# Mutating a minibinder against a general stress protein

The binder covers a largely hydrophobic surface of its target, a general stress protein with an FMN-binding split barrel domain. Strands form the middle of this surface, with loops and helices alongside. All structures and outcomes described here come from computation, and are likely but untested predictions.

Target sequence: MSQLTLKDIADHVKHIDICMMTSKTPGGGLEARPMSNNKDVEYDGDSYFFANDTASAVREIENDPEVNLAYSRLPGLLSKPFFLSVSGRAQWIRDRAVMEQHWVPDLEAWFKDGLDTPGIVLIAVKAYALKYWDGNNEGELSV

Starting binder, a 69-residue helical minibinder: SAHRRVLEGFLRQFEALAERHPDDMPLAAFIRQERRYIEETGDGISDGSFRITVAYYRQMLAAFRRANQ

The binder's second helix runs from target Trp110 and the Pro34–Ser36 strand, past Ile18 and Asp17, to the Leu74–Leu77 loop. Its third helix lies against that loop and against target Ser72, Met20 and Pro34. Each candidate is made from the best design so far and compared with it.

1. The first candidate carries M60V. Binder Met60, in the third helix, packs against target Met20 and Pro34. The change is predicted to decrease affinity greatly, and no reliable complex emerges. Valine is shorter and branches near the backbone, so it probably cannot fill the space between these nonpolar residues, and it also suits a helix less well.

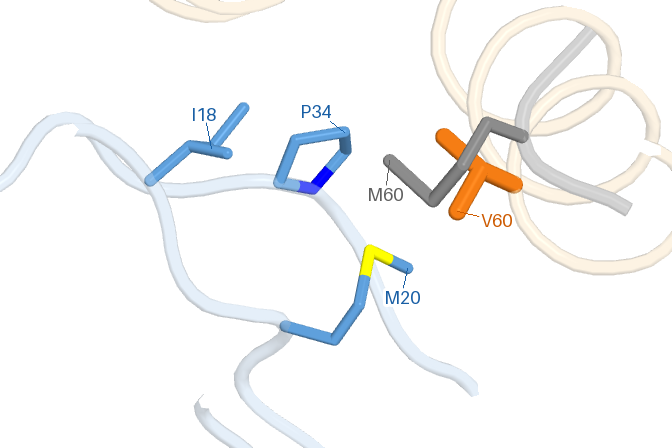
M60V beside target Ile18, Met20 and Pro34, with the old side chain gray, the new one orange and target residues blue. Here and below, any dashes link polar atoms that lie close in one sampled model; the description keeps to bonds found in a majority of the models.

2. D24M replaces binder Asp24, a loop residue just before the second helix that only grazes target Trp110. This variant is predicted to bind far less tightly than the best design so far. Its position on the target becomes uncertain. An aspartate here could cap the start of the helix by accepting backbone hydrogen bonds, which methionine cannot do.

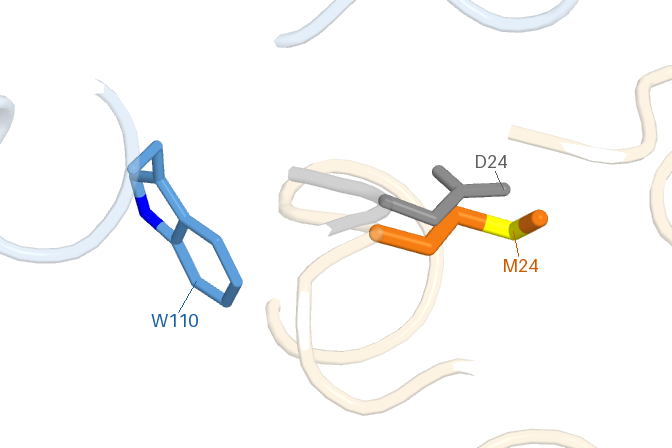
D24M near target Trp110.

3. P26K changes binder Pro26, which sits early in the second helix against target Pro34, Met35 and Ser36. Predicted binding is much weaker, with no convincing docked arrangement. The compact proline ring probably fits closely against this strand while stiffening the helix's first turn, and a long, charged lysine offers neither property.

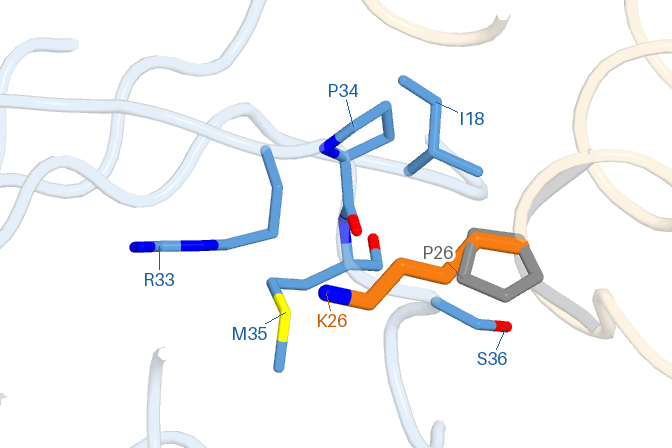
P26K overlaid on the earlier pose, with target Ile18 and Arg33 through Ser36.

4. P26D puts a short, acidic side chain at the same strand contact. Relative to the best design so far, it sharply weakens the modelled association, and the binder has no clear placement. Since both charges fare badly, loss of the proline's shape is a likelier cause than the sign of the charge.

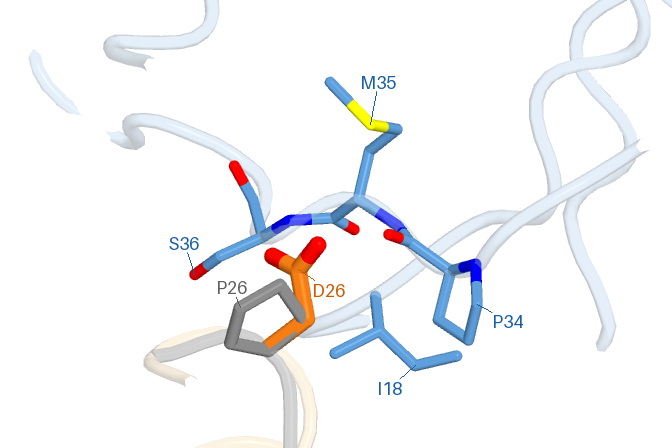
P26D overlaid on the earlier pose, with target Ile18, Pro34, Met35 and Ser36.

5. F30W enlarges binder Phe30, a second-helix residue resting on target Ile18. The change is expected to reduce affinity severely, and the complex cannot be modelled with confidence. Both side chains are aromatic, so the likely difficulty is that the wider indole does not fit where the phenyl ring does.

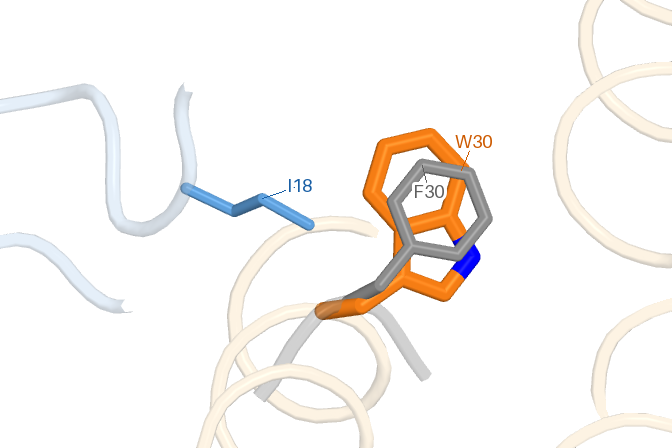
F30W beside target Ile18.

6. Y37L replaces binder Tyr37 in the second helix, which packs on target Leu74 and Pro75 and hydrogen-bonds to the Pro75 backbone. The variant is expected to bind much less tightly, and it finds no dependable pose. Leucine remains hydrophobic but lacks the ring's reach and the hydroxyl group, both of which may help hold this target loop.

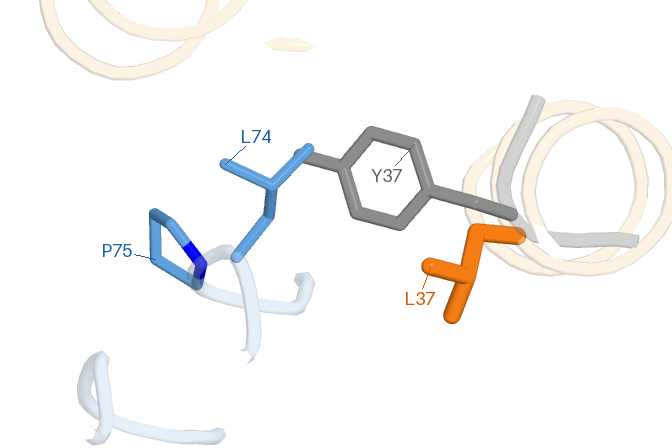
Y37L overlaid on the earlier pose, with target Leu74 and Pro75.

7. G42A adds a methyl group to binder Gly42, a loop residue after the second helix with no consistent target contact. Predicted binding is stronger, and this candidate becomes the best design so far. Ala42 makes no consistent contact either, so any benefit is probably indirect. Alanine permits fewer backbone conformations than glycine and may steady the turn beside binder Thr41.

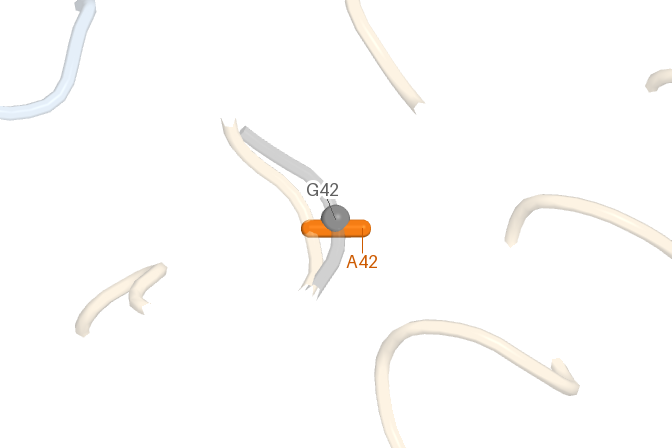
G42A, with no target residue close enough to be drawn.

8. Y37N, made with G42A now in place, exchanges the tyrosine on target Leu74 and Pro75 for a small amide. It greatly weakens the predicted association and leaves the binding mode unresolved. Asparagine can form hydrogen bonds but is probably too short to replace the tyrosine's. Together with Y37L, this suggests that neither hydrophobicity nor polarity alone is enough here.

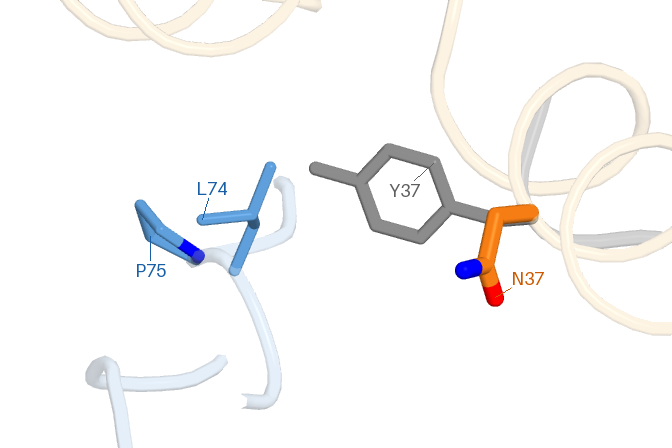
Y37N beside target Leu74 and Pro75.

9. G44L gives a side chain to binder Gly44, a loop residue in only slight contact with target Leu77. The change leaves predicted affinity about the same and is not kept. Leu44 does pack on Leu77, but binder Thr41 loses target Gly76, and binder Tyr56 loses target Ser72. The gain and the losses may roughly cancel.

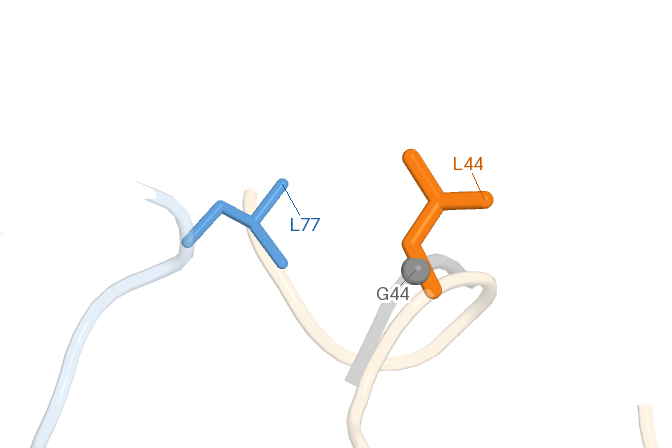
G44L beside target Leu77.

10. G44M places a more flexible hydrophobic chain in the same loop position, at the edge of target Leu77. This variant is predicted to bind about as tightly as the best design so far, which stays unchanged. Met44 packs on Leu77, while binder Thr41 again loses target Gly76. A large side chain here seems to trade one contact for another.

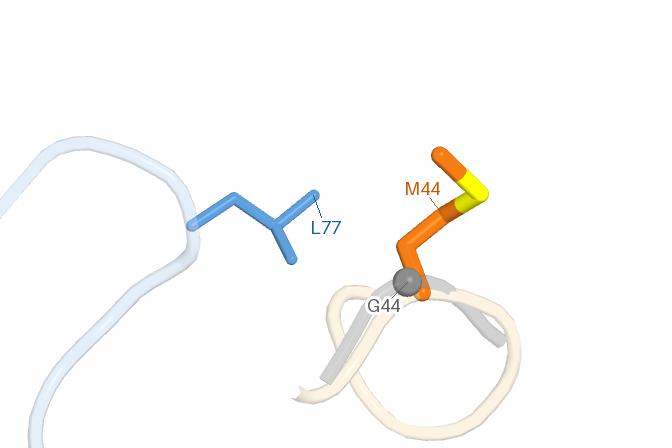
G44M beside target Leu77.

11. S49R replaces binder Ser49, a small third-helix residue lying against target Pro75. Modelled binding is far weaker, and no trustworthy pose remains. The target loop approaches closely here, and probably leaves too little room for a long arginine whose charge needs water or a partner.

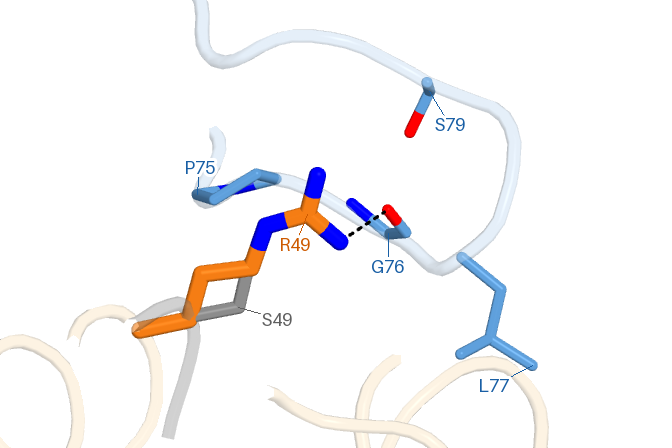
S49R with target Pro75, Gly76, Leu77 and Ser79.

12. A63L enlarges binder Ala63 in the third helix, which in the best design so far contacts target Met20. The mutation weakens the predicted association. Leu63 touches both Met20 and Pro34, but binder Met60 loses Met20, Tyr56 loses target Ser72, and Met25 loses target Leu107. The extra bulk may wedge the helix away from the strands and disturb packing further along.

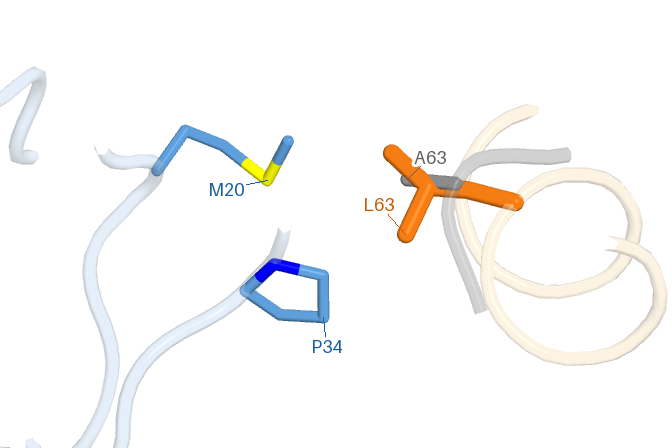
A63L beside target Met20 and Pro34.

13. D24Q substitutes a neutral amide for the binder's loop aspartate at the fringe of target Trp110. The change is computed to decrease affinity, though less severely than D24M. Gln24 also only brushes Trp110, so the contacts do not explain the loss. Both results would fit a role for the short, charged aspartate in shaping the start of the helix.

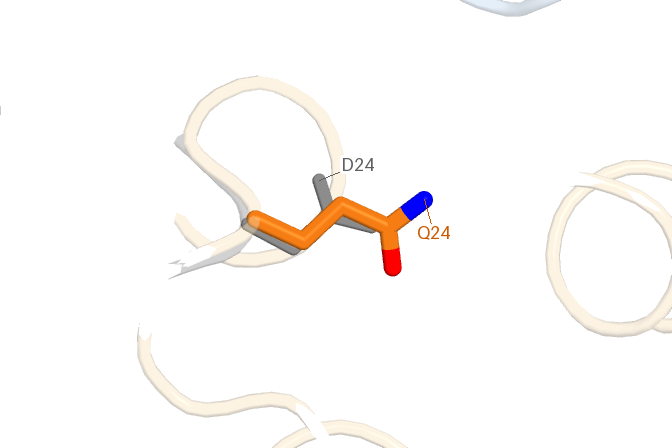
D24Q, with no target residue near enough to be shown.

14. T41K changes binder Thr41, which ends the second helix and packs against target Gly76 and Leu77. The variant is expected to bind far less tightly, and its docking is no longer well defined. Threonine can nestle against a glycine backbone and a leucine side chain, whereas lysine probably brings too much length and an unpartnered charge.

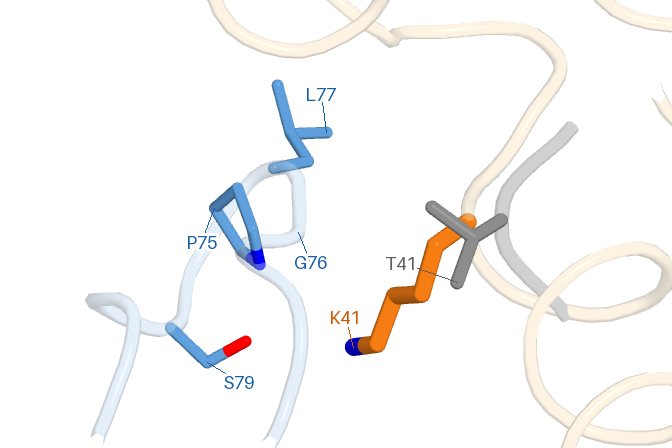
T41K with target Pro75, Gly76, Leu77 and Ser79.

15. P26E puts glutamate in place of the binder proline that rests on target Pro34, Met35 and Ser36. Expected binding is much weaker, without a credible complex. Glutamate is usually comfortable in the first turn of a helix, so the result suggests that proline's fit against the target matters beyond its help in starting the helix.

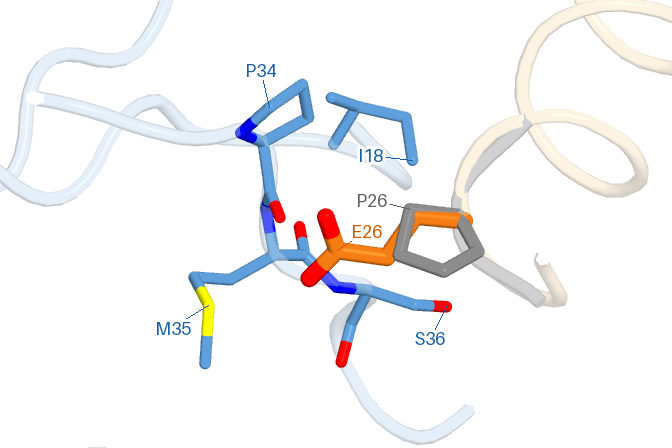
P26E overlaid on the earlier pose, with target Ile18, Pro34, Met35 and Ser36.

16. P26Y presents an uncharged aromatic ring to the same target strand. It too markedly weakens the modelled association and yields no secure placement. Charge therefore cannot account for every result at this position. All the replacements are consistent with a tight site suited to proline's small, rigid ring.

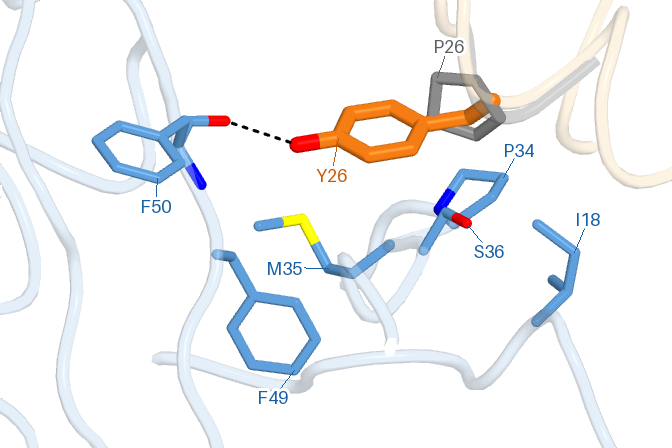
P26Y with target Ile18, Pro34, Met35, Ser36, Phe49 and Phe50.

17. A28M lengthens binder Ala28, a second-helix residue that packs on target Trp110. The change is predicted to lower affinity. Met28 still contacts Trp110, but binder Met25 loses its contact with target Phe111. The longer chain may crowd an already occupied space and displace its neighbor.

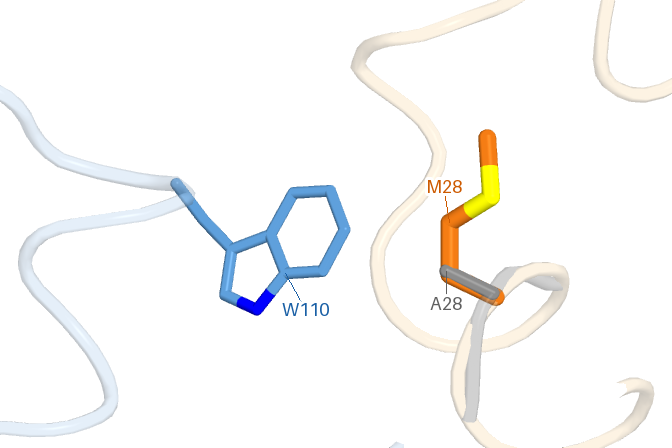
A28M beside target Trp110.

18. A18F places an aromatic ring on the binder's first helix, where Ala18 has no lasting contact with the target. This variant is predicted to bind more tightly, and it becomes the best design so far, retaining G42A. Phe18 packs on target Trp110. It probably covers exposed tryptophan surface from a direction where there is room for a ring.

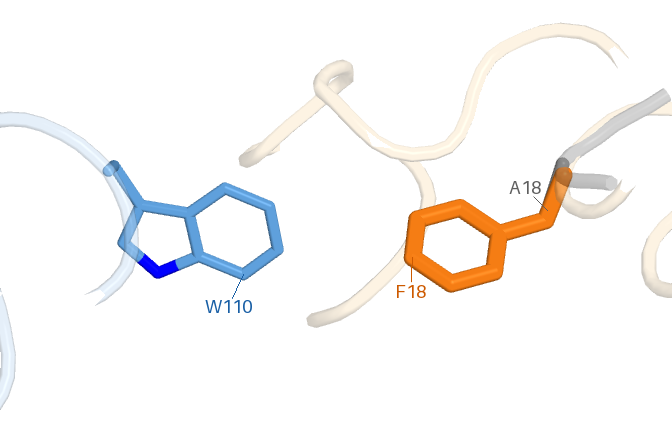
A18F beside target Trp110.

19. E34Q, added to G42A+A18F, removes the charge from binder Glu34, a second-helix residue that just touches target Leu74. Predicted binding is much stronger, and the mutation is kept. Gln34 itself still only skims Leu74, but binder Gln33 gains hydrogen bonds to the target's His15 backbone and Asp17, and binder Met60 gains packing on target Pro34. A neutral amide is probably easier to shield from water near the leucine, and may ease repulsion from Asp17, letting the helix settle closer.

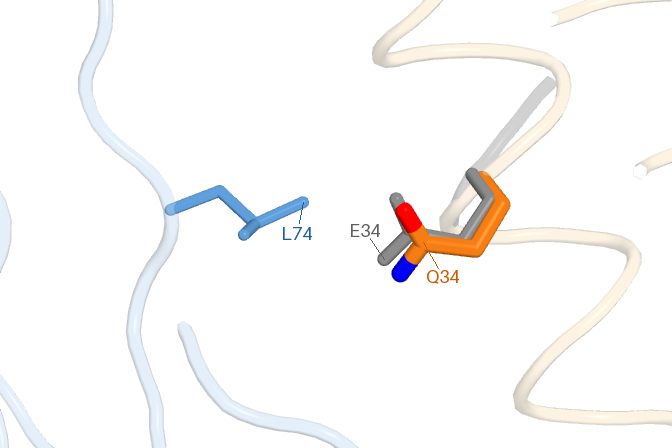
E34Q beside target Leu74.

The best design overall is A18F+E34Q+G42A. It has a confidently modelled interface and is predicted to bind far more strongly than the starting binder.

Final binder sequence: SAHRRVLEGFLRQFEALFERHPDDMPLAAFIRQQRRYIEETADGISDGSFRITVAYYRQMLAAFRRANQ

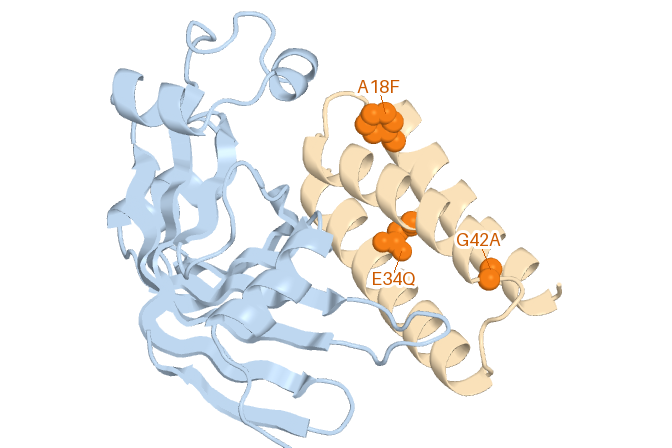
The whole final complex, with the target pale blue, the binder pale orange and the side chains that differ from the start as orange spheres.

The predictions favor a binder that meets the target's strands with closely fitted nonpolar side chains: proline at binder position 26 against Pro34–Ser36, phenylalanine at 30 against Ile18, methionine at 60 against Met20 and Pro34, and a small alanine at 63. The target's Leu74–Leu77 loop is best matched by Tyr37, with its ring and hydrogen bond, and by compact residues at 41 and 49. Binder Ile52, Thr53, Tyr56 and Phe64 complete the third helix's packing, although they were not varied.

Target Trp110 favors an aromatic partner at binder position 18, alongside Met25 and a small Ala28. Near the target's His15 and Asp17, binder Gln33 supplies hydrogen bonds, supported by a neutral glutamine at 34. In the binder's loops, the predictions favor aspartate at 24 and alanine at 42, while hydrophobic bulk at 44 brings no net gain. They argue against replacing Pro26 or Tyr37, shortening Met60, placing long basic side chains against the target loop, and enlarging positions 28, 30 or 63, where the existing fit appears to leave little spare room.